# Designing a nanobody against a YdhG-like protein

The target was a YdhG-like domain-containing protein.

Target sequence: MAQRYDTVDEYVASFPVEVQVKLQAMRATVRAAAPAAVELISYGMPTYKLHGRALVHFAGWTSYLSLYPTPAEDGTDGALERELRPYRATKATARFPLDRELPLPLVARIVEALLRQREDGLGS

Starting nanobody, numbered sequentially along the chain: DVQLVESGGGLVQPGGSLRLSCAASESISDFDISAWYRQGPGEQRELVAVIISDDDSRYADSVKGRFTISRDNAKNMVYLLMSNLRPEDTAVYYCNRGDDTPWGQGTQVTVSS

The predicted pose of the binder on its target:
Amino acid sequence: MAQRYDTVDEYVASFPVEVQVKLQAMRATVRAAAPAAVELISYGMPTYKLHGRALVHFAGWTSYLSLYPTPAEDGTDGALERELRPYRATKATARFPLDRELPLPLVARIVEALLRQREDGLGS
Amino acid sequence: DVQLVESGGGLVQPGGSLRLSCAASESISDFDISAWYRQGPGEQRELVAVIISDDDSRYADSVKGRFTISRDNAKNMVYLLMSNLRPEDTAVYYCNRGDDTPWGQGTQVTVSS
């Protein structure tokens, strides 16, 4: 029987304990990088909204954590893209394997890039 | 704003199949997330399926193994393939392409018992 998650705490608790540690690390990193964002569950996964619009999501899977969206390659500096590329699954998706340490500094830089891109799009 | 148009609903017998389609008026720019929701009579809208990437999809437990969400980025389309339909799948089905996207009119699926 499926459970609905009303909070990120409930979401994280539904995973094996070793995955919970990595989910909490991802969560803390995202919150620190985007402190003005509101944390909630959307699409069945942790979501961070800024000014009423989703900024970033992350989710747990069997063998990796995923983060959505990643910044577009042509919208990032070359150093960020070189670090991000090994983790890109699609144009907008990064996957971080659970069998190794999460690259938390990279996660922070991704969120910071998303914040900058959000500001570039505000005048549209 | 993006406008969404759902289609493909209809009347079907239990055990039957339908494919729902979701057209968007323009390419979805910032997110790689699309979803299907449904709303039965007197019920709240509930998440049925979400696709985040070609390999990353999730389903409500009530539809796992019977429904498949997919998309065609070249045509800017999202689909829901429904098989082995049951009377409790009767609902108006809505697609969603992000929190800011207005809901469309939906498409009615009716599974007669």
């Amino acid at each position: 029987m499926a459970q609905r998650y009303d909070t990120v705490d409930e979401y994280v608790a539904s995973f094996p304990v070793e995955v919970q540690v990595k989910l909490q690390a991802m969560r803390a990193t995202v919150r620190a990088a985007a402190p003005a964002a509101v944390e909630l569950i959307s699409y069945g996964m942790p979501t961070y909204k800024l000014h009423g619009r989703a900024l970033v999501h992350f989710a747990g899977w069997t063998s990796y954590l995923s983060l959505y969206p990643t910044p577009a390659e042509d919208g990032t500096d070359g150093a960020l893209e070189r670090e991000l590329r090994p983790y890109r699954a699609t144009k907008a998706t990064a996957r971080f394997p659970l069998d190794r340490e999460l690259p938390l500094p990279l996660v922070a830089r991704i969120v910071e890039a998303l914040l900058r891109q959000r500001e570039d799009g505000l005048g549209s | 704003d993006v406008q969404l148009v759902e289609s493909g609903g209809g009347l079907v017998q239990p055990g039957g199949s339908l494919r729902l389609s979701c057209a968007a008026s323009e390419s979805i720019s910032d997110f790689d997330i699309s979803a299907w929701y449904r709303q039965g009579p007197g019920e709240q809208r509930e998440l049925v399926a979400v696709i985040i990437s070609d390999d990353d999809s999730r389903y409500a437990d009530s539809v796992k193994g019977r429904f498949t969400i997919s998309r065609d980025n070249a045509k800017n389309m999202v689909y829901l393939l429904m098989s082995n339909l049951r009377p409790e799948d009767t609902a108006v089905y809505y697609c969603n392409r992000g929190d800011d996207t207005p809901w469309g009119q939906g498409t009615q699926v009716t599974v007669s018992s």

All structures and binding effects described here were computed, not measured.

## Design 1

For the A35W, V50Y and G98V variant, the predicted interface was far weaker than at the start. The binder's A35 and V50 had packed against target Y43, and G98 had hydrogen-bonded to it through the backbone. The variant found no reliable pose, perhaps because the larger side chains crowded out that tyrosine.

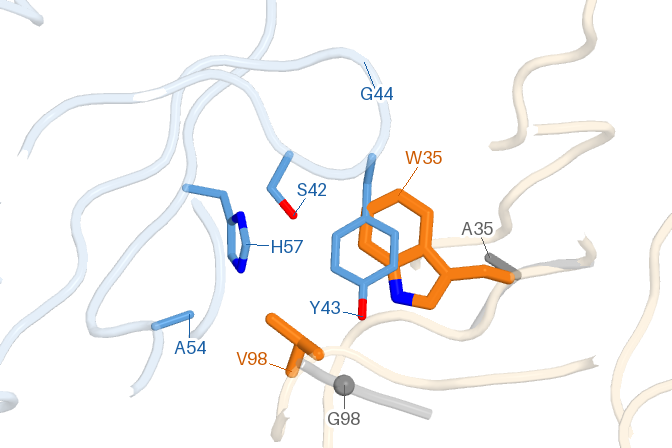
A35W and G98V laid onto the earlier pose near target Y43 and H57, with old side chains gray, new ones orange and target residues blue. Dashes in these pictures mark polar contacts in a single prediction; the text follows the consensus of the predictions, so the two can differ.

## Design 2

Upon N96S and D99T in CDR3, the complex was predicted to form less readily. Serine kept the hydrogen bond to target Y43 but lost asparagine's packing, while T99 lost the backbone bond to the same residue. Binder D100 gained a salt bridge to target K49, apparently too little compensation.

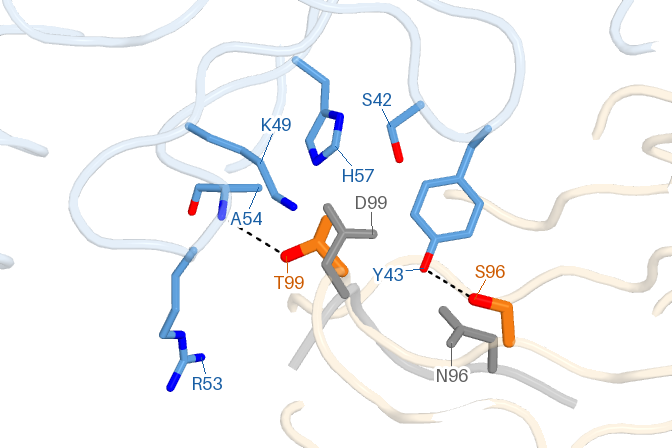
N96S and D99T near target Y43 and K49.

## Design 3

With D55T in CDR2, predicted binding improved, and this design became the incumbent. Aspartate had only grazed target R95, whereas threonine packed against target T90, and binder F31 gained contact with target Y68. An uncharged, branched side chain probably suited this threonine-bearing loop better.

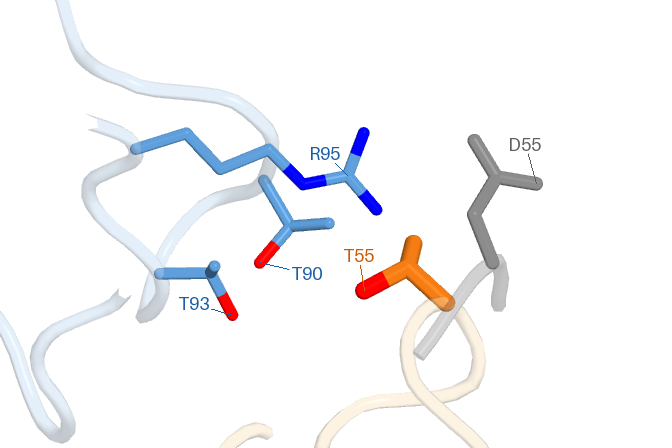
D55T near target T90, T93 and R95.

## Design 4

The R58V and G98I variant was predicted to be far looser than the incumbent. V58, in CDR2, still packed on target W61 as arginine had, but I98 lost glycine's backbone bond to target Y43. The pose shifted, and binder N96 and D99 lost contacts too, leaving neither substitution clearly responsible.

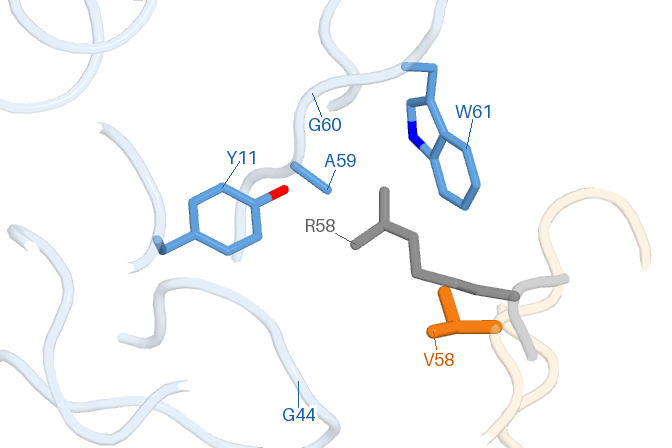
R58V near target Y11, G60 and W61.

## Design 5

With I52F included, the binder was expected to underperform the incumbent. Phenylalanine kept this CDR2 position's packing on target M45 and Y68 and also reached W61. However, binder T55 and N96 lost their packing, and D99 its bond to the backbone of target A54, suggesting that the ring fitted at the expense of other contacts.

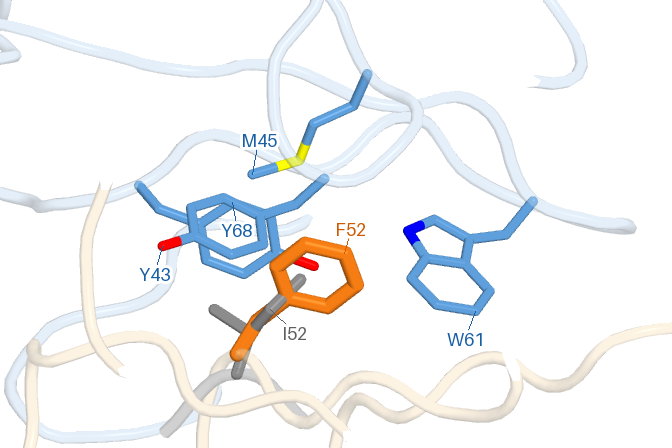
I52F near target M45, W61 and Y68.

## Design 6

For the F31T variant, the modelled interface was weaker. The CDR1 phenylalanine had lain against target Y68, P69 and A92, while threonine made no lasting contact. Binder D56 also lost its hydrogen bond to Y68. The likely cost was leaving this patch without a hydrophobic partner.

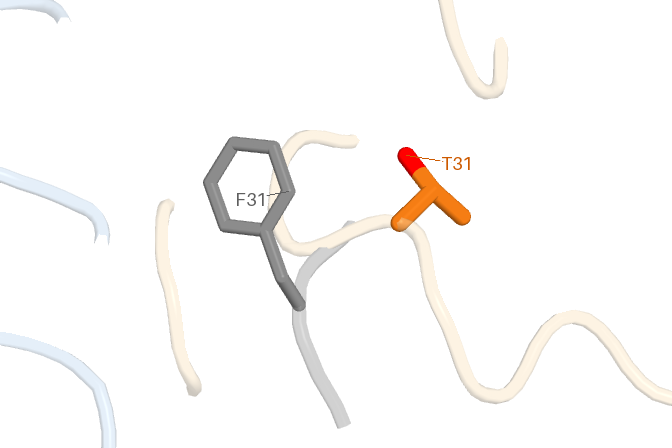
F31T, with the old binder laid onto the new pose and no target residue near enough to draw.

## Design 7

Upon F31N and N96Y, the complex was predicted to form far less readily. N31 traded phenylalanine's packing for a backbone bond to target Y68, and Y96 packed on target Y43 without asparagine's hydrogen bond. The pose moved and binder D56 let go of Y68, so both aromatic anchors seemed disturbed.

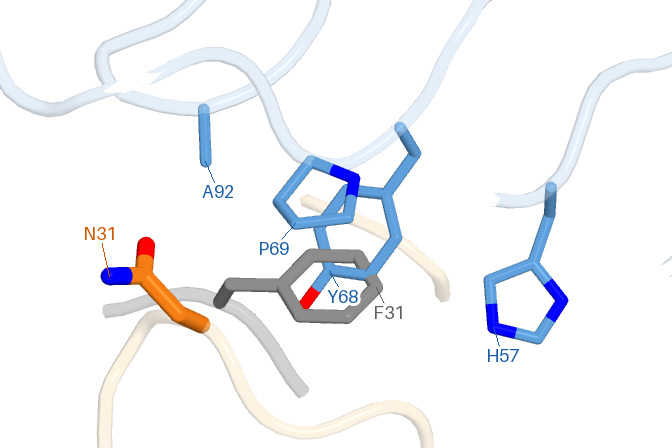
F31N near target H57, Y68, P69 and A92.

## Design 8

With G98I alone, predicted binding held about steady, and the incumbent stayed. Isoleucine preserved the bond to target Y43, which used the binder's backbone and needed no particular side chain. Design 4's loss therefore probably came from R58V or from the pairing.

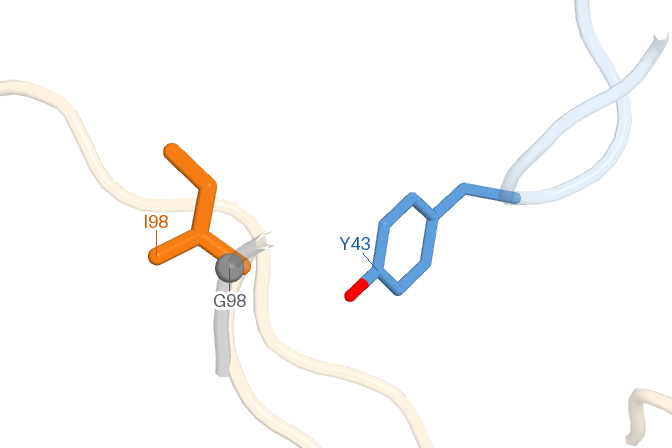
G98I beside target Y43.

## Design 9

The D56M, S57I and D99T variant was computed to be far looser than the incumbent. In CDR2, D56 had hydrogen-bonded to target Y64 and Y68 and formed a salt bridge with R95; methionine offered only packing. Position 57 still just brushed target W61. T99 gave up a salt bridge to target K49, though its backbone bonded to Y43. The lost carboxylates were plausible causes, but neither was isolated.

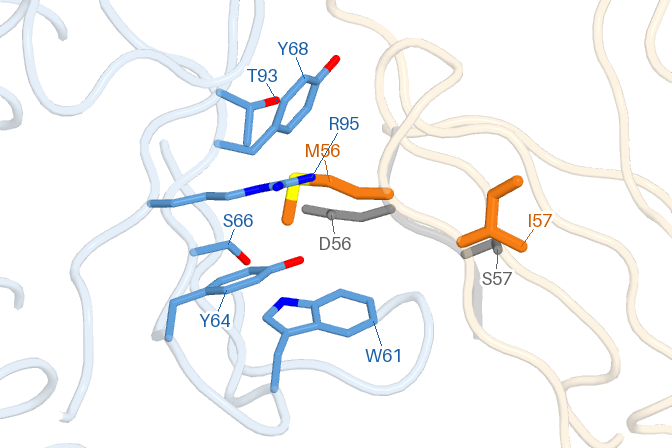
D56M and S57I near target W61, Y64, Y68 and R95.

## Design 10

Carrying D56T, R58M and D100E, the binder was expected to fall far short of the incumbent. T56 hydrogen-bonded to target R95 but lost the salt bridge and the bonds to Y64 and Y68. M58 kept the packing on target W61, and E100, in CDR3, settled against target R53. Suspicion again fell on dismantling the polar network around position 56.

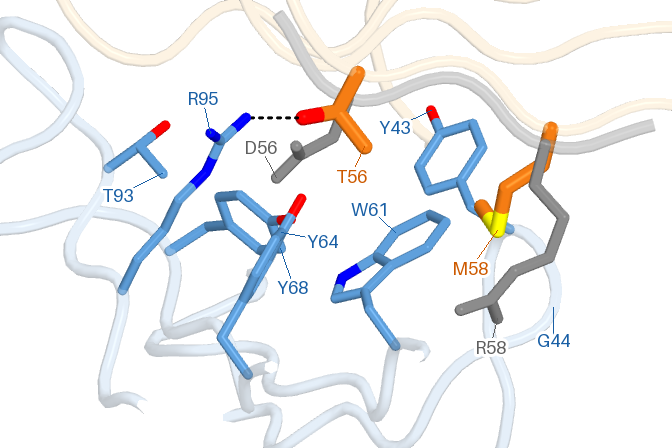
D56T and R58M near target W61, Y64, Y68 and R95.

## Design 11

For the D30Q variant, the predicted interface was about as strong as the incumbent's, and the substitution was not kept. This CDR1 position lost its salt bridge to target K91 and made no stable replacement contact. That ion pair evidently contributed little, as is common when charges are exposed to water.

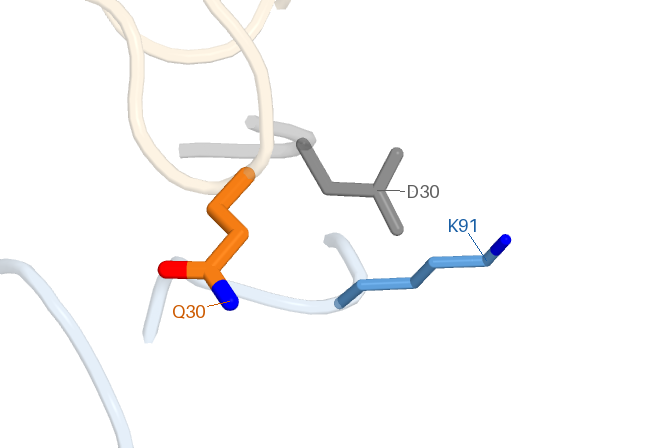
D30Q near target K91.

## Design 12

Upon S57M and G98V, the complex was predicted to form less readily. Position 57 still only skimmed target W61, and position 98 kept its backbone bond to target Y43. Elsewhere, binder T55 gained a hydrogen bond to target R95, but F31, T55 and N96 each lost packing. The substituted residues' own contacts did not explain this.

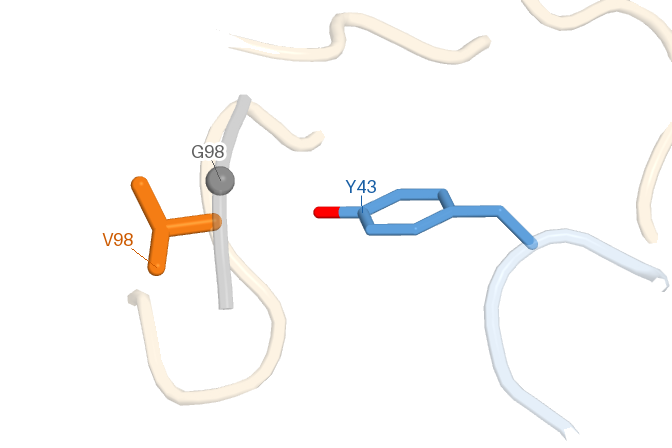
G98V beside target Y43.

## Design 13

With T55V and R58M, predicted binding improved, giving a new incumbent. V55 packed on target T93 as well as T90 and made a backbone bond to R95. M58 kept target W61 and added M45. The binder's framework residues Y37 and R45 also engaged the target's N-terminus. Either substitution could have helped by extending nonpolar contact, and R58M now looked an unlikely culprit in design 10.

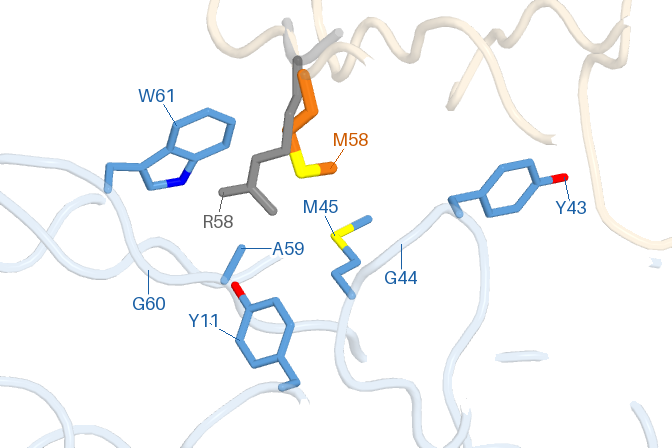
R58M near target M45 and W61.

## Design 14

The V55D and D99K variant was predicted to be far looser than the incumbent. Restoring aspartate erased valine's contacts with target T90, T93 and R95, consistent with design 3, and binder D56 lost hold of target Y68. Position 99 touched the target only lightly before and after, although lysine may have been unwelcome near target K49.

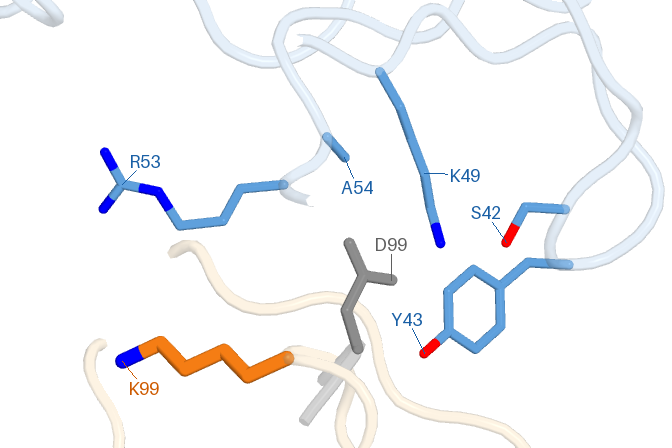
D99K near target Y43, K49 and R53.

## Design 15

With F31T, D32L and S57I included, the binder was expected to outbind the incumbent, and it took that place. T31 again surrendered phenylalanine's contacts, but L32 packed on target Y68 and P69, where aspartate had made no steady contact. I57 remained marginal to target W61, while binder S53 gained a hydrogen bond to target T90. Since F31T alone had been unfavorable, leucine probably took over the hydrophobic role, though it was never tested separately.

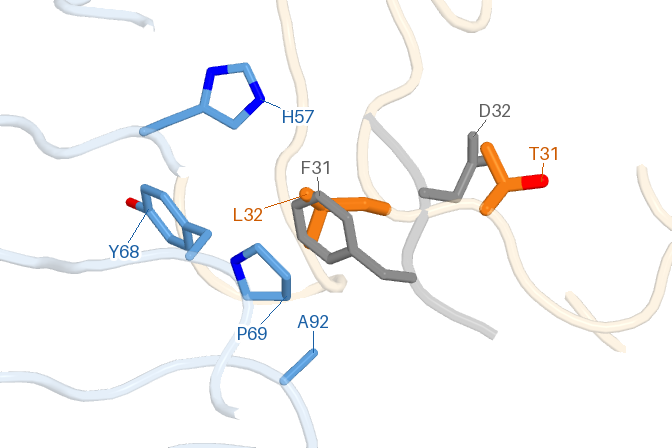
F31T and D32L near target Y68, P69 and A92, with the old binder laid onto the new pose.

## Design 16

For the L32R and D56L variant, the modelled interface was far weaker. R32 gave up leucine's packing and merely grazed target Y68. L56 packed on target W61 and Y64 but could not reproduce aspartate's hydrogen bonds or salt bridge. Binder T31 picked up contacts, yet these apparently could not offset putting charge on a nonpolar patch and removing it from a polar site.

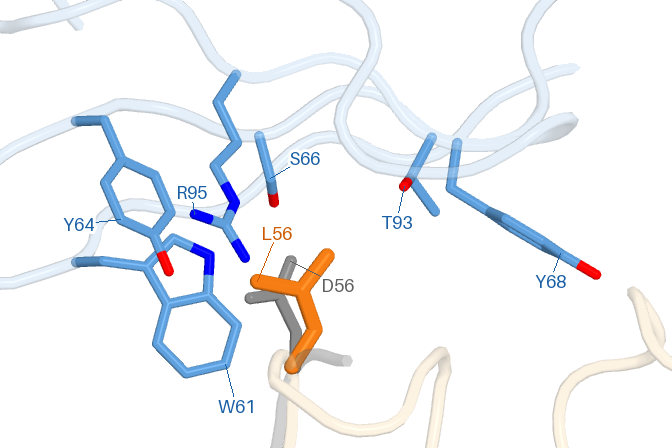
D56L near target W61, Y64, Y68 and R95.

## Design 17

Upon I52D, N96E and D99G, the complex was predicted to form far less readily. D52 hydrogen-bonded to target Y68 but lost M45. E96 bonded to target S42 and the Y43 backbone, while G99 kept its backbone bond to Y43 but lost the K49 salt bridge. The pose shifted, and binder L32 and V50 lost packing. Placing carboxylates against largely nonpolar surfaces may have cost more than the new bonds returned.

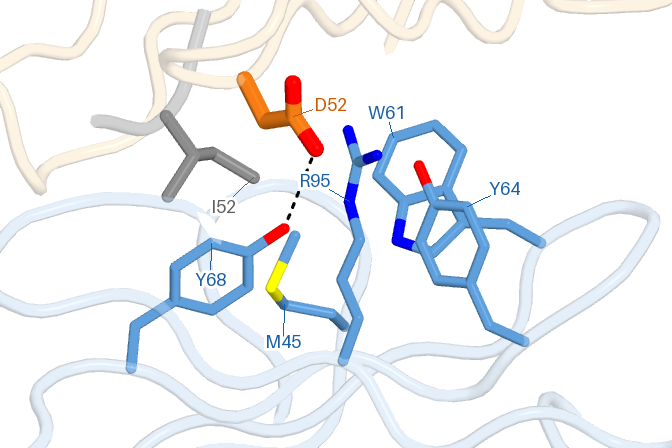
I52D near target M45, W61 and Y68.

## What the target wants from a binder

Design 15 was the best overall, predicted with a confident interface to bind far better than the start. It carried F31T, D32L, D55V, S57I and R58M.

Its sequence: DVQLVESGGGLVQPGGSLRLSCAASESISDTLISAWYRQGPGEQRELVAVIISDVDIMYADSVKGRFTISRDNAKNMVYLLMSNLRPEDTAVYYCNRGDDTPWGQGTQVTVSS

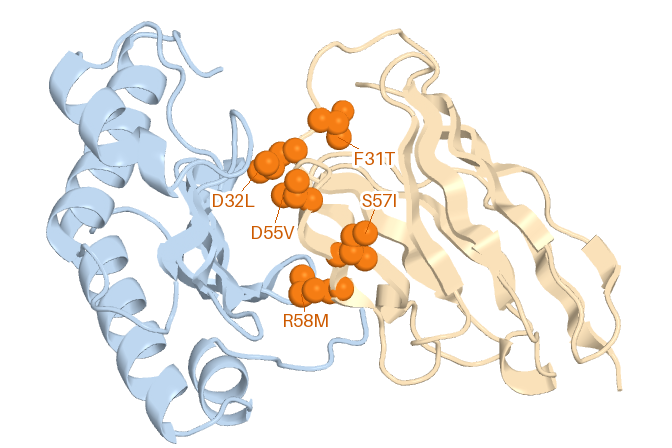
The whole final complex, with the target pale blue, the binder pale orange and side chains that differ from the start as orange spheres.

The predictions favored enclosing target Y43 with the binder's I33, A35, L47 and V50, with N96 supplying both packing and a hydrogen bond, and D99 a backbone bond and a salt bridge to target K49. They also favored keeping D56, whose carboxylate joined target Y64, Y68 and R95. Every design that replaced it fared far worse, though always alongside other substitutions.

Around these anchors, the models preferred nonpolar side chains: phenylalanine at binder position 31 or leucine at 32 over target Y68 and P69, isoleucine at 52 against M45 and Y68, valine at 55 against T90 and T93, and methionine at 58 across M45 and W61. D30Q and G98I each made little difference.

The predictions argued against an aromatic ring at 52, aspartate at 55, and leaving target Y68 and P69 without hydrophobic cover. Less certainly, because these substitutions came in groups, they disfavored extra bulk at 35 and 50, charge at 32 or 52, and replacing N96.